Biochemist: The surface our minibinder covers is a mostly helical face of a DUF892 family protein from Bacteroidota.

The target sequence is MDINALRKKELSNLYAIFKQSNNYFNKAAISFLTDKNQLMLTYFIKFSGELQENITLLLNDLSINPGNTKDAIVQEITENLNEIIRMNIQSEVMEIGYLMSVNRLMGYQIANLENLSFFRNGDEKLEALIEATEEFKNIQQSIF

The starting binder is GKEEIRRRVQRVKDNMGSYTKDEALQEMAAVMRAAQHDEEVGKDLQFLASVLAQLEDAYEKRFGEPPTRDLLEVLEQN

Backbone model:
Amino acid sequence: MDINALRKKELSNLYAIFKQSNNYFNKAAISFLTDKNQLMLTYFIKFSGELQENITLLLNDLSINPGNTKDAIVQEITENLNEIIRMNIQSEVMEIGYLMSVNRLMGYQIANLENLSFFRNGDEKLEALIEATEEFKNIQQSIF
Amino acid sequence: GKEEIRRRVQRVKDNMGSYTKDEALQEMAAVMRAAQHDEEVGKDLQFLASVLAQLEDAYEKRFGEPPTRDLLEVLEQN
């Protein structure tokens, strides 16, 4: 495996991370969240969706087809979110557990975005994603 | 419903040019509260995120900076 193959593999996985994350929230049940925490989750979804679009544009620029790439860590985190909802526990405790898991998901997204700095090559869309990572980190600190 | 929230969003976007920053933040907060408490819209995170995106984009175009921190502060005060 050379550096170009590694880049393709990592960008395909980054796409999977964001696609799986955002797709999970299309049907998420949120009735147990307070207004404040629902708003915080709404901000997370807004920015995560914008990043998915930008990742898609980068893949198109580089002619990378991510195929059926799946990320197992996102799968585990979203299954944990489902398990928390299924516990049918006190809504205040459920809310805390849910937000902790969303924050872990966001941390995983951020770590994978930060890895883009290993592949810097002057591509405008790649640099935009690296810059957007810093904004996403700032939003995490403002939300959580 | 969604159509009512869309109308409120459009009204804020149409009037953004006449707002001060504080007025804009209050009007955006009012739309977000209405959306969160709407029986249909409040259950749809993607629609809520779309509402938020449209409002913040209009604010940023008007004032040259994102409203995110200031809007969060307004919403948390209530």

How are variants judged?

Structural biologist: Structures and effects are all computed rather than measured, by comparing predicted interfaces. Each trial modifies the best variant so far, the working design, and is compared with it. Substituted residues are the binder's, and the partners they touch are the target's.

Biochemist: What does Leu48→Tyr + Leu52→Phe do? Leu48 rests on target Gln38, and Leu52 on Thr42, Tyr43 and Lys46.

Structural biologist: Predicted binding is greatly reduced. No reliable complex emerges, perhaps because at least one ring is too bulky for the space against the target helix.

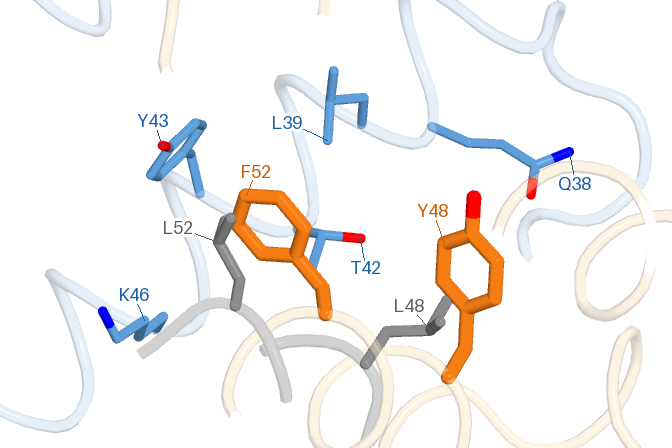
Leu48→Tyr + Leu52→Phe, with old side chains gray, new ones orange, and target residues including Gln38, Thr42 and Tyr43 blue. Each close-up shows one of several predicted models, with close polar atoms joined by dashes; the discussion ignores those that don't recur across predictions.

Biochemist: And Gln46→Gly + Ala49→Ile + Leu71→Met? Gln46 hydrogen-bonds to target Asn26 and the Asn22 backbone, Ala49 meets Ile45 and Lys46, and Leu71 grazes Tyr43.

Structural biologist: This is expected to reduce affinity. Ile49 keeps the same partners, but Gly46 and Met71 make no lasting contact. Losing the glutamine's hydrogen bonds may contribute.

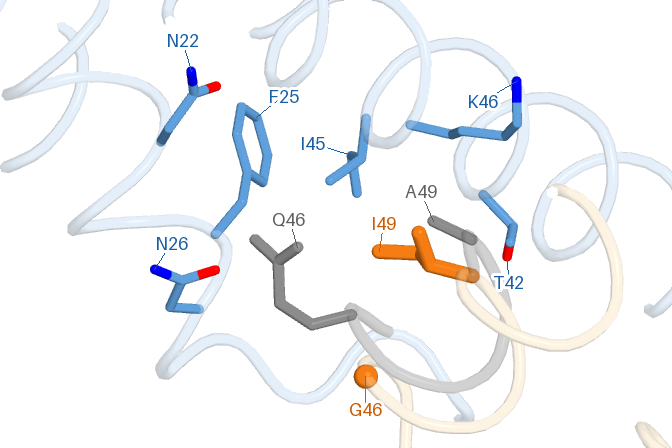
Gln46→Gly + Ala49→Ile beside target Asn22, Asn26, Ile45 and Lys46.

Biochemist: What about Gln36→Met + Leu45→Gly + Ala53→Gln? Gln36 hydrogen-bonds to target Gln38 and the Asp35 backbone, Leu45 touches Ile30 and Leu41, and Ala53 touches Lys46.

Structural biologist: Predicted binding is improved, and this becomes the working design. Met36 lies against Asp35 and Gln38, Gly45 forms a backbone-to-backbone hydrogen bond with Asn26, and Gln53 stays on Lys46. Binder Arg33 gains a salt bridge to Asp35, while Met32 and Leu52 reach target Leu39. Together these gains apparently outweigh the loss of Gln46's hydrogen bonds.

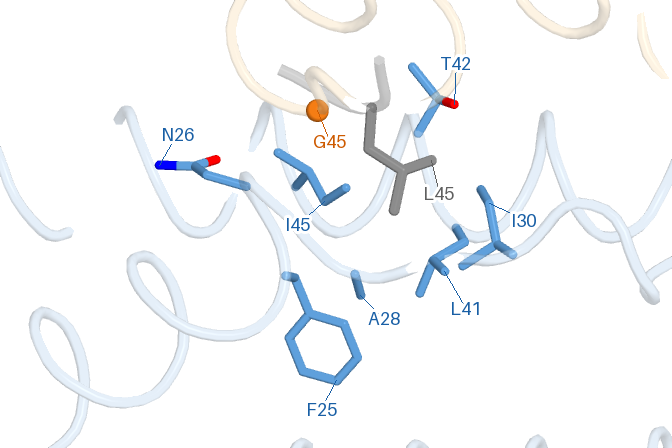
Leu45→Gly near target Asn26, Ile30 and Leu41.

Biochemist: How does Met32→Trp + Met36→Asn + Gln46→Asn fare? The methionines cover target Leu39, Asp35 and Gln38, and Gln46 leans on Asn26.

Structural biologist: It is expected to reduce affinity sharply. All three new residues form hydrogen bonds, but Arg33's salt bridge disappears. Added hydrogen bonds may not repay the cost of stripping water from polar groups.

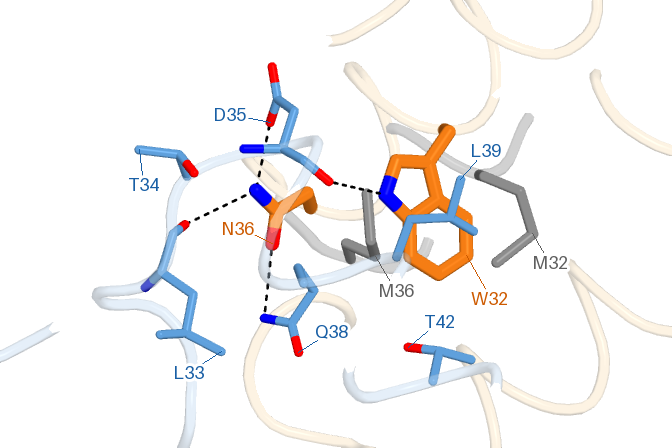
Met32→Trp + Met36→Asn beside target Asp35, Gln38 and Leu39.

Biochemist: And His37→Arg + Leu52→Tyr + Leu71→Tyr? His37 hydrogen-bonds to target Asp35, both leucines touch Leu39, and Leu52 also spans Thr42, Tyr43 and Lys46.

Structural biologist: Predicted binding is much reduced, with no dependable placement of the binder. Both trials with a ring at position 52 end this way, which suggests crowding, though neither isolates it.

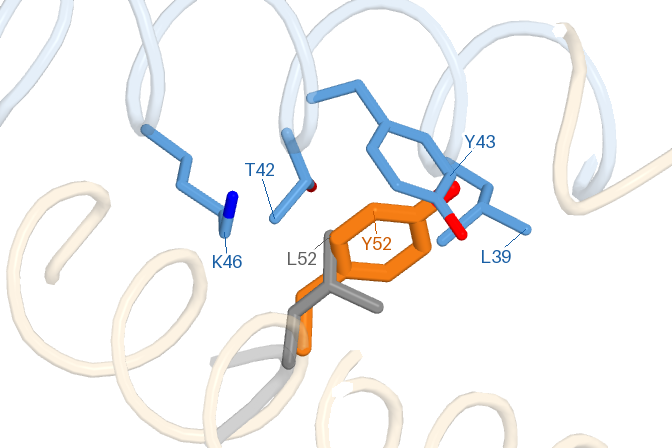
Leu52→Tyr laid onto the working design's pose, near target Leu39, Thr42, Tyr43 and Lys46.

Biochemist: What of Leu48→Phe + Glu56→Arg + Glu76→Val? Leu48 brushes target Thr42, Glu56 hydrogen-bonds to Tyr43, and Glu76 forms a salt bridge with Lys36.

Structural biologist: A large reduction in affinity is predicted. The complex is too uncertain to read, but arginine could repel nearby target Lys46, and valine cannot form a salt bridge.

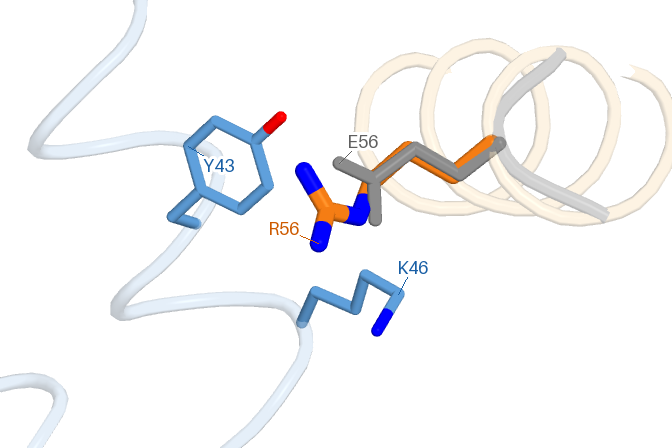
Glu56→Arg laid onto the working design's pose, beside target Tyr43 and Lys46.

Biochemist: Then Met36→Leu + Gln46→Lys + Leu48→Ile? Met36 contacts target Asp35 and Gln38, Gln46 contacts Asn26, and Leu48 just reaches Thr42.

Structural biologist: Predicted binding is strongly reduced. Ile48 settles against Thr42, but Leu36 keeps only Gln38 and the new lysine hardly meets Asn26. Thinner contact at those two sites may be responsible.

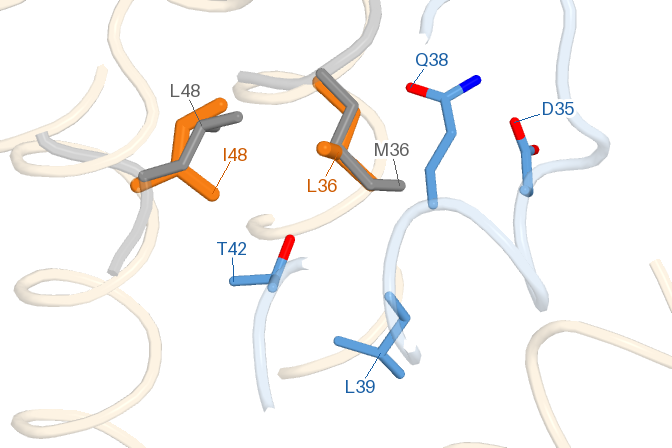
Met36→Leu + Leu48→Ile near target Asp35, Gln38 and Thr42.

Biochemist: And Gly45→Ser + Leu71→Asn + Leu72→Ile? Gly45 bonds to the target's Asn26 backbone, both leucines touch Leu39, and Leu72 also meets Met40.

Structural biologist: These are expected to reduce affinity greatly. Ser45 bonds to the Phe25 and Ala28 backbones instead, and Ile72 adds Lys36 and Tyr43, but Asn71 only skims Leu39 and Tyr43. A polar amide probably suits that hydrophobic patch poorly.

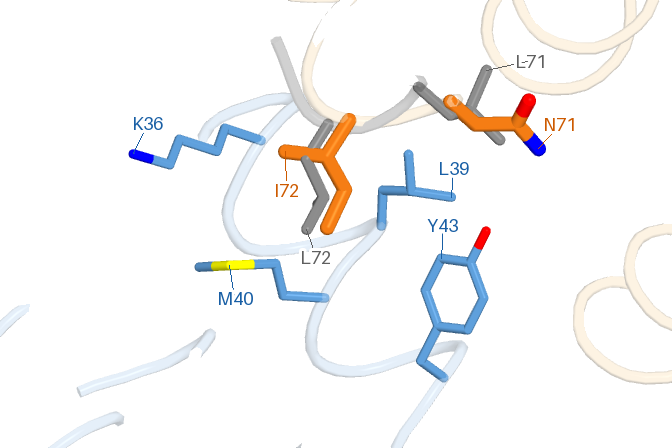
Leu71→Asn + Leu72→Ile beside target Leu39, Met40 and Tyr43.

Biochemist: What about Met36→Tyr + Leu48→Thr + Leu72→Trp? Met36 sits on target Asp35 and Gln38, Leu48 grazes Thr42, and Leu72 covers Leu39 and Met40.

Structural biologist: Predicted binding is sharply reduced. Tyr36 hydrogen-bonds to Thr42 and the target backbone, while Thr48 stays peripheral. Trp72 trades Leu39 for Lys36 and Ser142, and binder Leu52 loses Lys46. The large rings may disturb the fit between the helices.

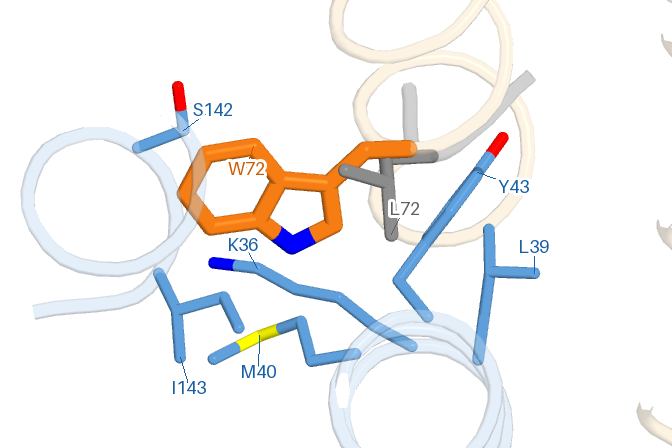
Leu72→Trp among target Lys36, Leu39, Met40 and Ser142.

Biochemist: How does Glu56→Asp + Leu75→Ile fare? Glu56 bonds to target Tyr43, and Leu75 touches Leu39.

Structural biologist: The pair is expected to enhance affinity, and both are carried forward. Asp56 keeps the hydrogen bond with a shorter side chain, Ile75 spans Asp35, Lys36 and Leu39, and binder Gln46 gains a backbone bond to Asn26. Isoleucine's branch near the backbone may fit this surface better, though either substitution could be responsible.

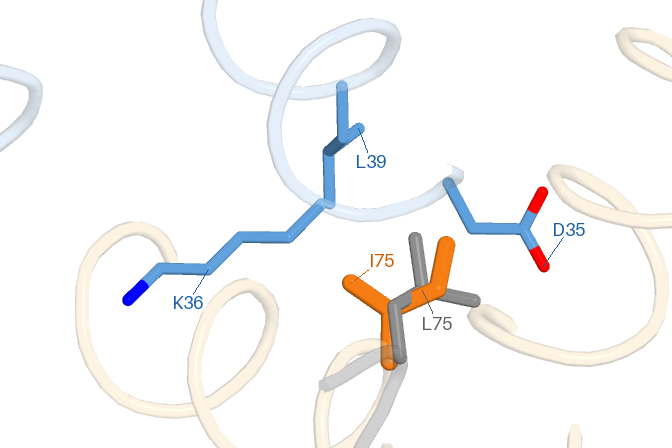
Leu75→Ile beside target Asp35, Lys36 and Leu39.

Biochemist: And Gly45→Leu + Leu48→Gln? Gly45 has its backbone bond to target Asn26, and Leu48 brushes Ile30 and Thr42.

Structural biologist: Predicted binding is essentially unchanged, so the working design stands. Leu45 nestles against target Phe25, Ile30, Leu41 and Ile45, and Gln48 hydrogen-bonds to Gln38. Lost backbone bonds to Asn26 may offset those gains.

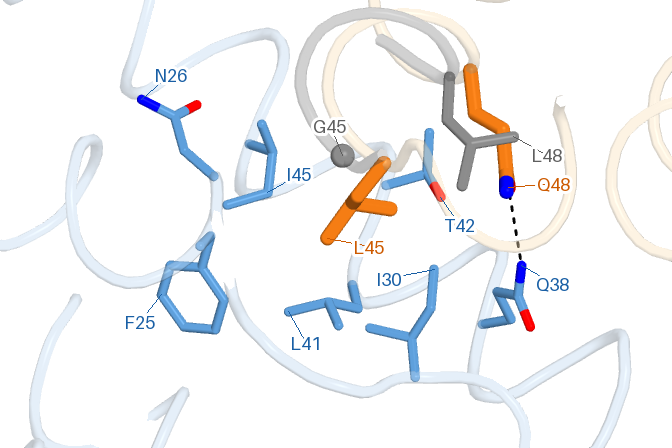
Gly45→Leu + Leu48→Gln near target Phe25, Ile30, Gln38 and Leu41.

Biochemist: What does Ala30→Ser + Ala49→Phe + Ile75→Met do? Ala30 has no stable partner, Ala49 touches target Ile45 and Lys46, and Ile75 covers Asp35, Lys36 and Leu39.

Structural biologist: It is expected to reduce affinity substantially. Ser30 remains unengaged and Met75 keeps the same partners, but Phe49 exchanges Lys46 for Thr42, and binder Gly45 and Gln46 lose hold of Asn26. The ring may wedge that end of the helix away.

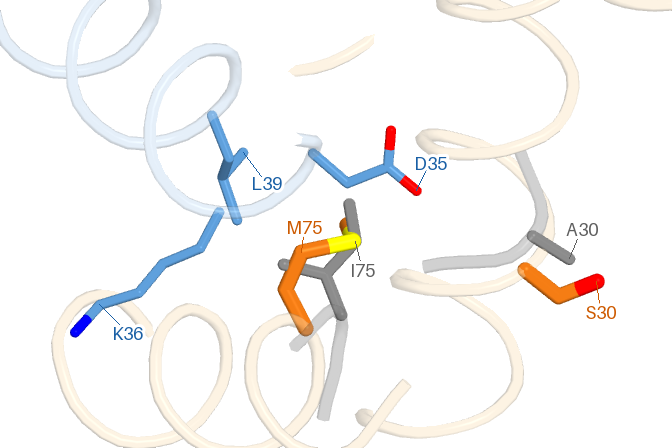
Ala30→Ser + Ile75→Met with target Asp35, Lys36 and Leu39.

Biochemist: And Leu72→Tyr + Glu76→Tyr? Leu72 lies against target Leu39, Met40 and Ile143, and Glu76 pairs with Lys36.

Structural biologist: Predicted binding is greatly reduced. Tyr72 bonds to the Ser142 backbone but leaves Ile143, and Tyr76 touches Lys36 without a salt bridge. As with Trp72, binder Leu52 loses Lys46, so both bulk and lost charge could matter.

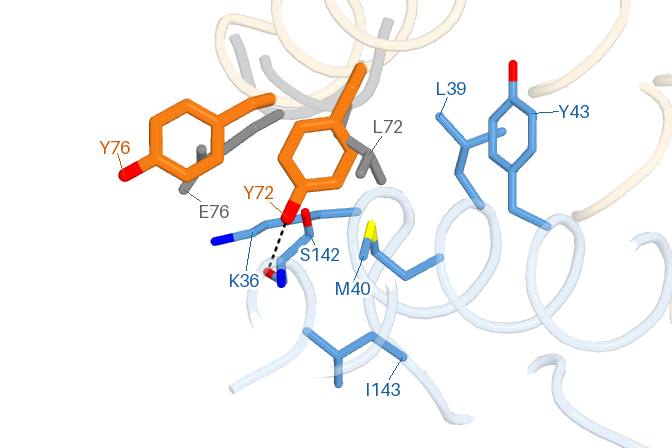
Leu72→Tyr + Glu76→Tyr near target Lys36, Met40, Ser142 and Ile143.

Biochemist: What of Gln53→Phe + Arg69→Phe + Ile75→Leu? Gln53 meets target Lys46, Arg69 grazes Ser142, and Ile75 spans Asp35, Lys36 and Leu39.

Structural biologist: Reduced affinity is expected. Phe53 stays on Lys46, Phe69 finds no consistent partner, and Leu75 retains only Leu39. That fits a preference for isoleucine at 75 without proving it.

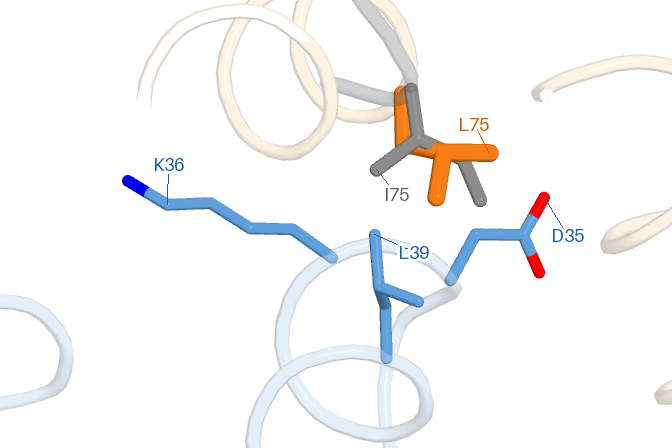
Ile75→Leu beside target Asp35, Lys36 and Leu39.

Biochemist: Then Gly45→Leu + Leu48→Val + Gln53→Ala? Gly45 bonds to target Asn26, Leu48 skims Ile30 and Thr42, and Gln53 rests on Lys46.

Structural biologist: Predicted binding is improved, and all three enter the working design. Leu45 contacts target Ala28, Ile30 and Ile45, Val48 just reaches Thr42, and Ala53 keeps Lys46. Binder Gln46 swaps its backbone-to-backbone bond for another hydrogen bond to Asn26. Leu45 brings no net gain alongside Gln48, so the smaller residues at 48 and 53 may matter, though their contacts do not show why.

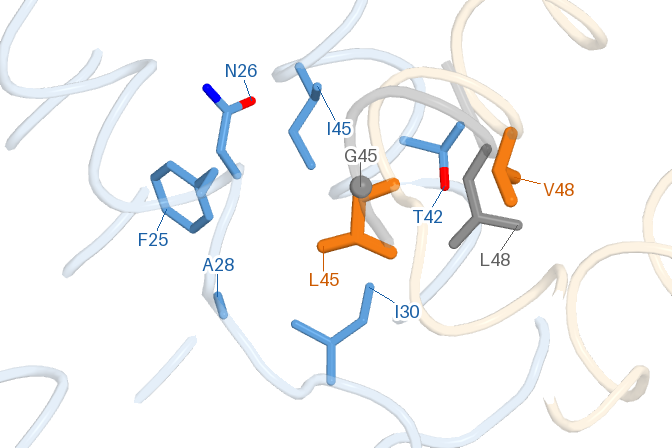
Gly45→Leu + Leu48→Val near target Ala28, Ile30, Thr42 and Ile45.

Biochemist: And Leu45→Pro + Arg69→Glu? Leu45 covers target Ala28, Ile30 and Ile45, and Arg69 now hydrogen-bonds to Ser142.

Structural biologist: Predicted binding is about the same, so neither is kept. Glu69 preserves the bond, plausibly because serine can both donate and accept one. Pro45 makes only glancing contacts, which leaves its tolerance unexplained.

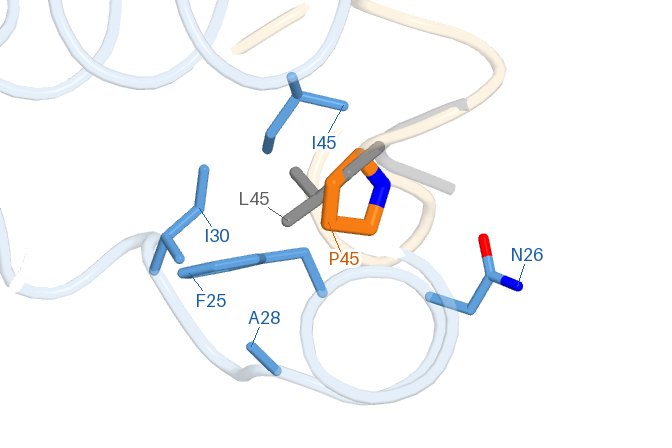
Leu45→Pro beside target Phe25, Ala28, Ile30 and Ile45.

Biochemist: Which design is best overall?

Structural biologist: The one carrying Gln36→Met + Leu48→Val + Glu56→Asp + Leu75→Ile, with positions 45 and 53 back at their starting residues. Its interface is confidently modelled, and predicted binding is greatly improved over the start.

Its sequence is GKEEIRRRVQRVKDNMGSYTKDEALQEMAAVMRAAMHDEEVGKDLQFVASVLAQLDDAYEKRFGEPPTRDLLEVIEQN

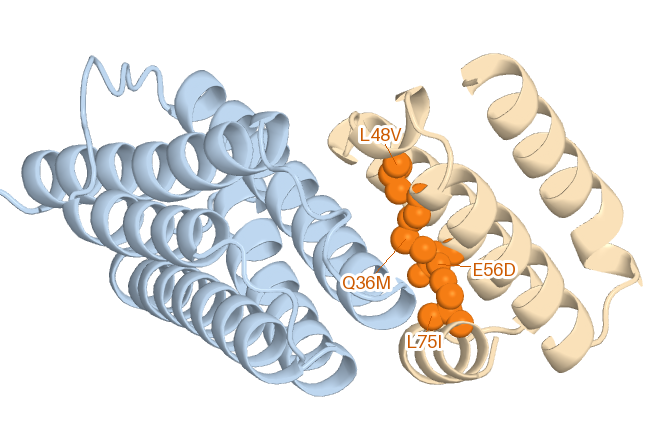
The whole final complex, with the target pale blue, the binder pale orange and side chains that differ from the start as orange spheres.

Biochemist: So what does this target want from a binder?

Structural biologist: The predictions favor medium-sized hydrophobic side chains around target Leu39, Met40 and Tyr43, supplied by binder Met32, Leu52, Leu71, Leu72 and Ile75, with Met36 over target Asp35 and Gln38. Around these they favor polar pairs: binder His37 with target Asp35, Gln46 with Asn26, Asp56 with Tyr43, and Glu76 with Lys36. Compact residues suit binder positions 48, 49 and 53, while 45 and 69 appear more tolerant.

Because the substitutions come in groups, each preference is an inference. The predictions argue against aromatic rings at 48, 49, 52 and 72, a polar residue at 71, and giving up the acids at 56 and 76.